User: The target is a dynein light chain from Opisthorchiidae: MSEETQQRAVVKSAVMSEEMLNEAIYISADVVKKHKKQKKIAEEVKKAMDKKYGPTWHCVVGKDYGSFVTFDAKNLLFFYLDDQAILLFKRG

The starting minibinder is: GEEEPERIVIRFRGIALAILAKSRQLSDNRREYTFTVDDEELAFLRELLAEEPDGWIKVYVKDRTSRMLARILPGNRVELVEEPAQ

Modelled complex:
């Protein structure tokens, strides 16, 4: 058993329904377990959100960055998943 | 049934634990989830349970939230069991 059975998320900013927030964290945790490269993580999280909730989602993954984006109403999440900062929002 | 890994999410006060838990079906068709946590995650769960005196917590699993009875066991082990049907 490895300590990789758990991941901790800290929500910094969320304008999102409770159910969508839970799903976004679930998807992100799954993707981060499967992929190591930040660009691939961003791609897979975006694709999963597009598939479930419709286009057009955008995802940025990094260690430490500032961001400011325009987003469609009730479709923004910024959180840390362990040491990865994940910005997820719908626009377009 | 057999132990199978399933991802669960537990949220409390802006923090979420995403856990790949062992899961199995009990003889009465409820699911049981088991996992081990470190001391920080254990403290998080104890704070959550302090606000849930009956031991029932909300757990997100595969597009749905379920209520589960939580037990903290020796060795930082945690057991969650789904609410009985009805």
């Amino acid at each position: 058993m490895s300590e990789e059975t758990q991941q901790r998320a800290v929500v910094k900013s969320a304008v999102m329904s409770e159910e969508m927030l839970n799903e976004a964290i679930y998807i992100s945790a799954d993707v981060v377990k499967k992929h190591k490269k930040q660009k691939k993580i961003a791609e897979e999280v975006k694709k999963a959100m597009d598939k479930k909730y419709g286009p057009t989602w955008h995802c940025v993954v990094g260690k430490d960055y500032g961001s400011f984006v325009t987003f469609d109403a009730k479709n923004l999440l910024f959180f840390y998943l362990d040491d990865q900062a994940i910005l997820l929002f719908k626009r377009g | 049934g057999e132990e199978e890994p399933e991802r669960i999410v537990i949220r409390f006060r802006g923090i979420a634990l995403a856990i790949l838990a062992k899961s199995r079906q009990l003889s009465d068709n409820r699911r049981e989830y088991t996992f081990t946590v470190d001391d920080e995650e254990l403290a998080f769960l104890r704070e959550l349970l302090a606000e849930e005196p009956d031991g029932w917590i909300k757990v997100y699993v595969k597009d749905r939230t379920s209520r589960m009875l939580a037990r903290i066991l020796p060795g930082n082990r945690v057991e969650l069991v789904e609410e009985p049907a009805q």

Where do they meet?

Expert: The binder's second strand pairs, backbone to backbone, with the target stretch from Thr5 to Val11. Side chains from its first and fourth strands lie against a target helix, from Glu18 to Asp30. All structures and binding effects here are computed predictions, not laboratory measurements. Each mutant is compared with the reference, the best design so far.

User: Binder Arg11 forms a salt bridge with target Glu18 and contacts Leu21 and Asn22. Binder Tyr60 rests on target Asn22, Glu23 and Tyr26. If the R11L, Y60L mutant were built, would it beat the reference at binding?

Expert: Probably not; it is predicted to fall far short. No reliable bound arrangement emerges. Leucine can reproduce neither arginine's charge nor tyrosine's ring, so either mutation could be responsible.

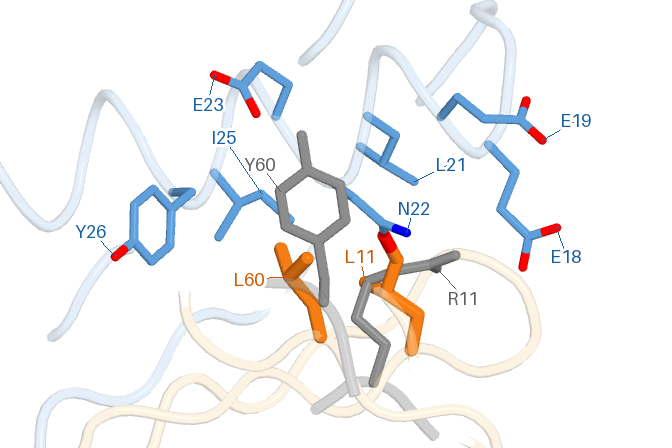
R11L and Y60L near target Glu18, Asn22, Glu23 and Tyr26, with old side chains gray, new ones orange and target residues blue. Each close-up shows one of several predicted models, with close polar atoms joined by dashes; the text counts only contacts that most of the models share.

User: Binder Leu20 leans on target Thr5 and shares a backbone hydrogen bond with it. Would you expect L20F to help engagement?

Expert: No, predicted engagement seems unaffected. Phe20 gives up those contacts and only grazes target Glu4, which suggests this end of the strand tolerates change. The reference stays.

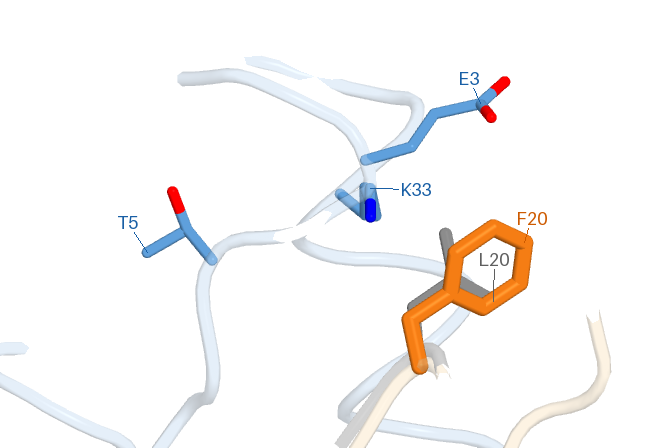
L20F beside target Glu3, Thr5 and Lys33.

User: Binder Asp63, in a loop, forms a salt bridge with target Lys52 and lies near target Glu23. Before I order D63G, does it hurt binding?

Expert: No, it is actually predicted to help. Gly63 merely brushes target Glu19. Relieving repulsion from the target's acidic Glu23 plausibly outweighs losing the salt bridge. D63G joins the reference.

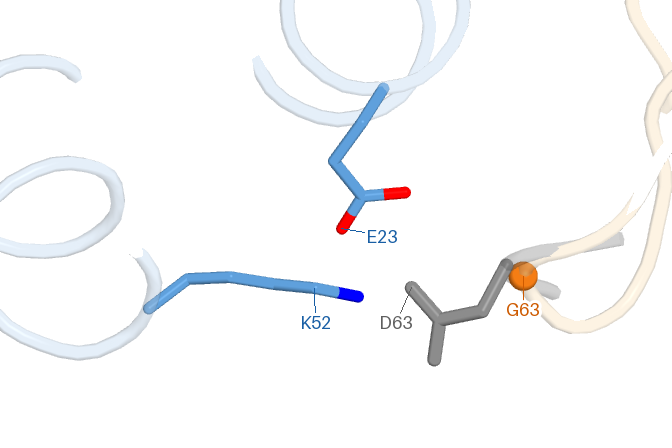
D63G with target Glu23 and Lys52.

User: Besides resting on the helix, binder Tyr60 hydrogen-bonds to target Glu23. Could Y60L alone give a tighter hold?

Expert: No, the predicted hold is far looser, and the binder cannot be placed with confidence. Leucine probably cannot cover the helix surface as a broad, flat ring does. Tyr60 stays.

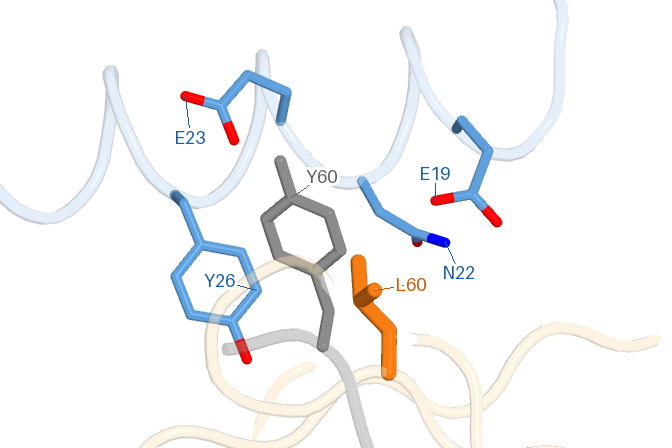
Y60L facing target Asn22, Glu23 and Tyr26.

User: Binder Ala18 pairs with the backbone of target Gln7, while binder Tyr60 sits on the helix. With A18N and Y60N, does the binder become less sticky?

Expert: Yes, far less sticky in the prediction, with no dependable complex to inspect. Losing the ring again could be explanation enough, so the effect of A18N is unknown. Neither is kept.

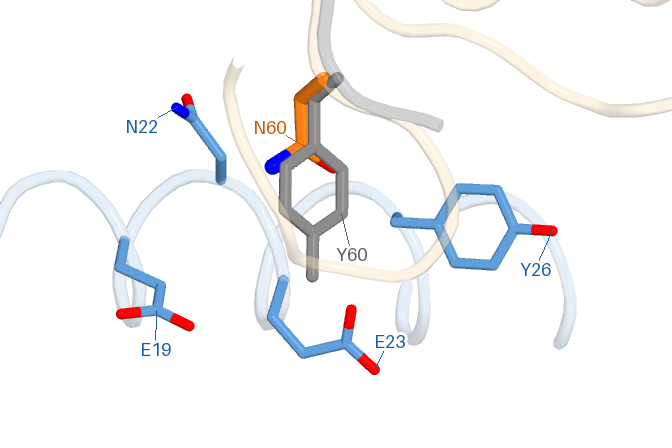
Y60N facing target Asn22, Glu23 and Tyr26.

User: Binder Ala16 pairs with target Ala9 and touches Ile25; binder Glu40 forms a salt bridge with target Arg8; binder Tyr60 bonds to target Glu23. Would an A16G, E40G, Y60F mutant beat the reference?

Expert: Probably not; they are predicted to be even, so the reference stands. Gly16 keeps only the backbone bond, Gly40 loses the salt bridge, and binder Arg11 picks up target Ile25. Phe60 still covers target Asn22, Glu23 and Tyr26, suggesting that the ring matters more than its hydroxyl, although the mutations could offset one another.

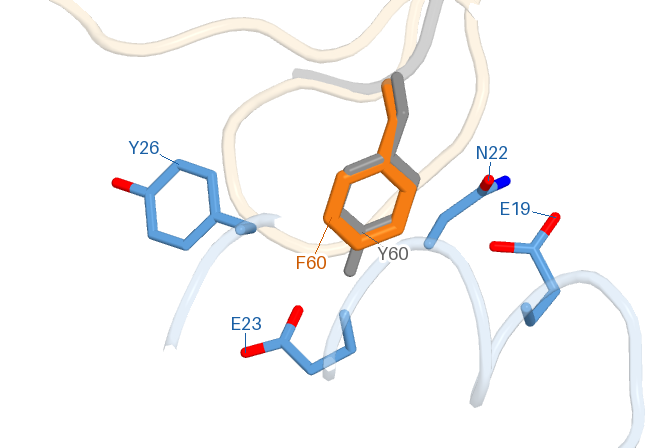
Y60F facing target Asn22, Glu23 and Tyr26.

User: Binder Ile15, on the second strand, lies against target Arg8. Would you expect I15R to help engagement?

Expert: Yes, it should help, according to the prediction. Arg15 itself only skims target Ala9, but target Arg8 gains a salt bridge with binder Asp38 and contact with binder Glu41. Target Ile25 trades binder Ala16 for Arg11. The benefit may be indirect, with target Arg8 settling among the binder's acidic side chains. I15R is carried forward.

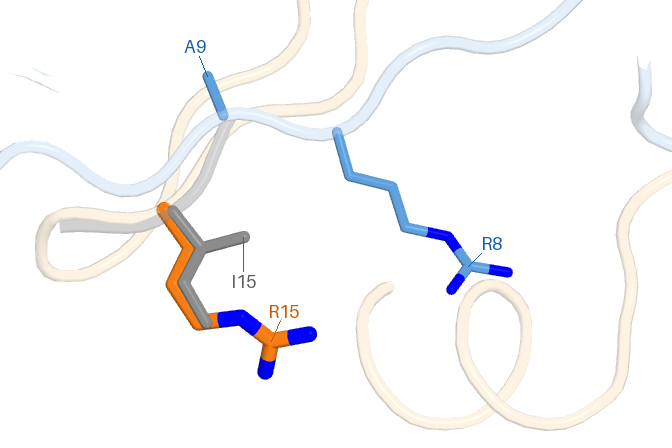
I15R beside target Arg8 and Ala9.

User: Binder Ala18 pairs with target Gln7, and binder Ile19 touches target Gln6. Before A18V with I19V goes on the order sheet, does it hurt binding?

Expert: No, it is predicted to be essentially neutral. Val18 keeps the backbone bond and adds contact with target Gln7 and Ala29, while Val19 still meets target Gln6. Valine suits strands, but the added contact brings no evident net gain. The reference is unchanged.

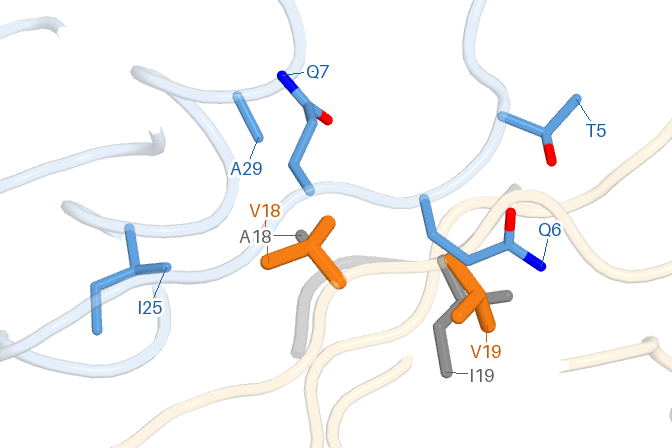
A18V and I19V near target Gln6, Gln7 and Ala29.

User: Binder Arg7, on the first strand, touches target Tyr26 and Ala29, hydrogen-bonds to Gln7 and forms a salt bridge with Asp30, close to Lys33. Could R7K tighten the hold?

Expert: No, the modelled hold is much looser. Lys7 keeps the hydrogen bond and the packing but loses the salt bridge. Positive charge alone seems insufficient; arginine's longer reach and forked tip probably fit target Asp30 better. Arg7 stays.

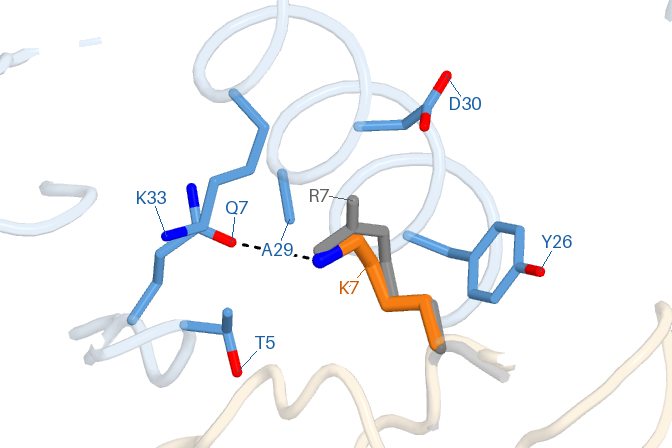
R7K among target Gln7, Tyr26, Ala29 and Asp30.

User: Next to binder Arg7 and its bridge to target Asp30, binder Val9 touches target Ile25 and Tyr26. With R7K and V9R, is the binder less sticky?

Expert: Yes, it is predicted to be far less sticky, and no trustworthy placement emerges. Arginine may crowd a hydrophobic patch, but R7K is already damaging alone, so V9R cannot be judged separately. Both are dropped.

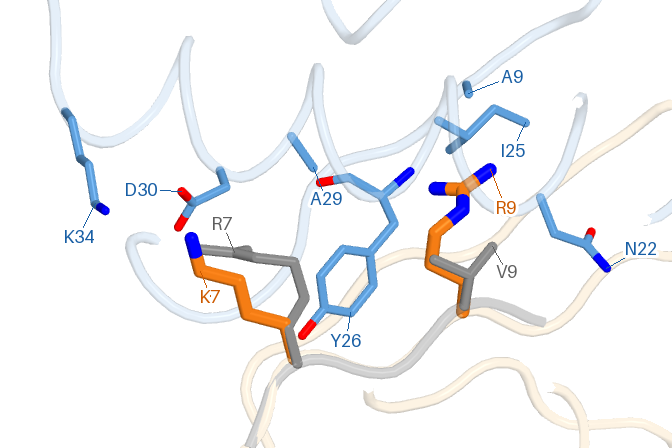
R7K and V9R, laid onto the earlier design's pose, near target Ile25, Tyr26 and Asp30.

User: Binder Ala18 and Ile19 meet target Gln7 and Gln6, while binder Val61, on the fourth strand, has no lasting target contact. If built, would A18V, I19V, V61T beat the reference?

Expert: Probably not; their predicted binding is level. The two new valines repeat their earlier contacts, and Thr61 hardly reaches target Tyr26, probably too lightly to matter. The reference holds.

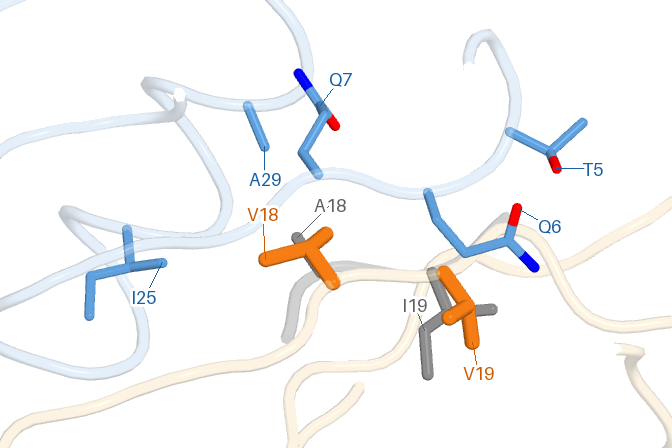
A18V and I19V with target Gln6, Gln7 and Ala29.

User: Back to binder Arg7, which bonds to target Gln7 and Asp30. Would you expect R7L to help engagement?

Expert: No, it is expected to hinder engagement severely. Leu7 still touches target Tyr26 and Ala29 but loses both polar links. Binder Leu20 also loses its backbone bond to target Thr5, and binder Glu41 its contact with target Gln6. As with lysine, the missing salt bridge is a likely cause, and Arg7 remains.

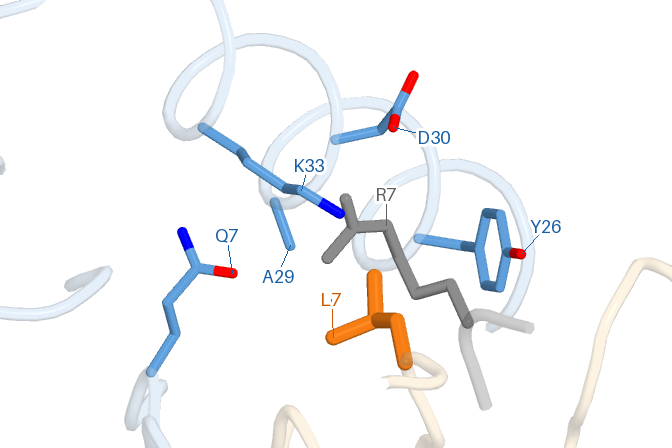
R7L among target Gln7, Tyr26, Ala29 and Asp30.

User: Binder Ala18 and Leu20 pair with the backbone of target Gln7 and Thr5. Before I order A18V with L20Q, does it hurt binding?

Expert: No, predicted binding improves, and both mutations enter the reference. Val18 keeps its backbone bond and nestles against target Gln7 and Ala29. Gln20 leaves target Thr5, touches Glu4 and makes a backbone hydrogen bond with Gln6. Meanwhile, binder Arg7 loses target Gln7 and Ala29, and binder Val9 loses target Ile25. The earlier neutral A18V mutants hint that L20Q or the combination matters, but neither mutation is tested alone.

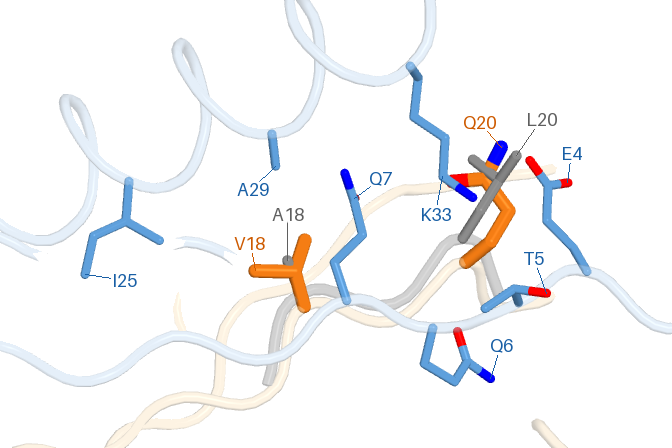
A18V and L20Q near target Glu4, Gln6, Gln7 and Ala29.

User: Binder Leu49, in the first helix, and Ser66 and Leu69, on the fifth strand, make no persistent target contact. Could L49V, S66V and L69K together give a tighter hold?

Expert: Yes, the computed hold is tighter, and all three are kept. None of the new residues touches the target consistently, and binder Val18 loses its packing against target Gln7. The contacts do not explain this gain.

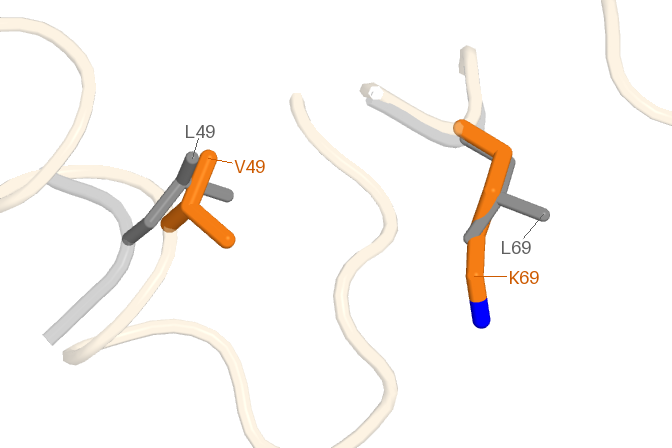
L49V and L69K, with no target residue close enough to be drawn.

User: Binder Gln20 has a backbone hydrogen bond with target Gln6. With Q20D, does the binder become less sticky?

Expert: No, it is predicted to be equally sticky. Asp20 keeps that bond and gains a salt bridge with target Lys33, but binder Arg7 loses packing against target Asp30, as does binder Tyr60 against target Tyr26. These changes may cancel. Gln20 stays.

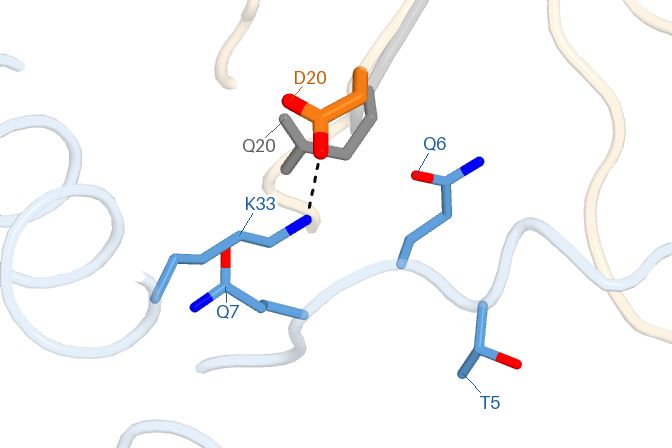
Q20D beside target Gln6 and Lys33.

User: Binder Ile19 touches target Gln6, and binder Glu40 forms a salt bridge with target Arg8. Assuming I19D with E40D were built, would it beat the reference?

Expert: Probably not; predicted binding falls far short. Asp19 still touches target Gln6 and hydrogen-bonds to Thr5, but Asp40 scarcely reaches target Arg8. Target Gln6 loses its bond to binder Gln20 and gains one to Glu41, while binder Val18 regains packing against target Gln7. Aspartate suits strands poorly, and the mutant containing E40G is neutral, so I19D is the likelier culprit, though it is not isolated.

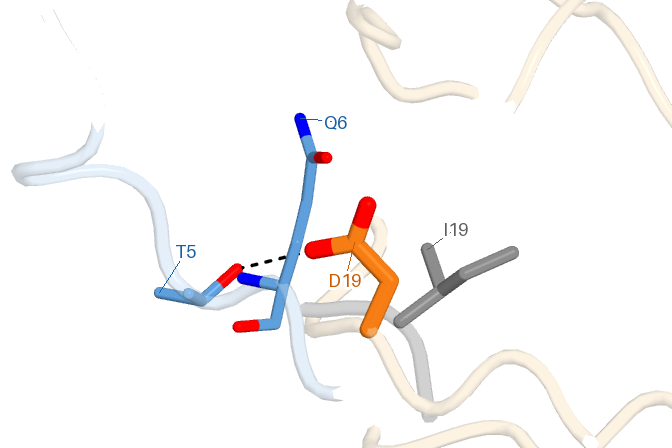
I19D beside target Thr5 and Gln6.

User: Which design comes out best?

Expert: The one carrying I15R, A18V, L20Q, L49V, D63G, S66V and L69K, predicted to bind far better than the start, with a confidently modelled interface: GEEEPERIVIRFRGRALVIQAKSRQLSDNRREYTFTVDDEELAFLRELVAEEPDGWIKVYVKGRTVRMKARILPGNRVELVEEPAQ

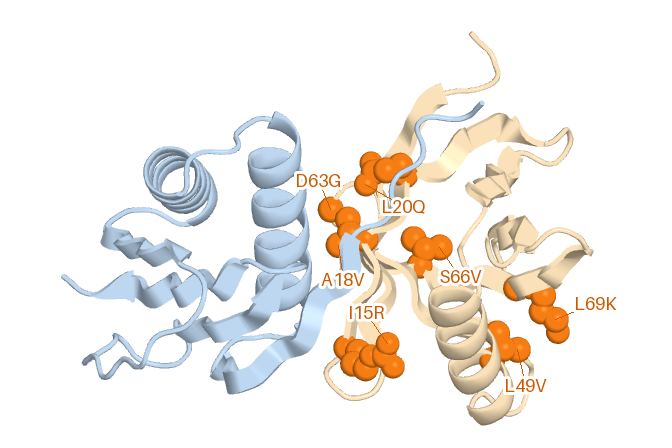
The final complex, with the target pale blue, the binder pale orange and side chains that differ from the start as orange spheres.

User: What does this target want from a binder?

Expert: The predictions favor a paired strand, with binder Gly14, Ala16 and Val18 bonding to the backbone of target Val11, Ala9 and Gln7. Against the target helix, they favor arginine at binder position 7, reaching target Asp30, and an aromatic ring at position 60, over target Asn22, Glu23 and Tyr26. Binder Val9 on target Tyr26 and binder Arg11 on target Glu18 look worth keeping, though neither is changed alone.

They also favor acidic binder residues 38, 40 and 41 around target Arg8, with arginine rather than isoleucine at 15, although Glu40 may be dispensable. Binder position 20 accepts varied side chains. They argue against lysine or leucine at binder position 7, losing the ring at 60, an acid at 63 beside target Glu23 and, less certainly, aspartate at 19 in the binder's pairing strand.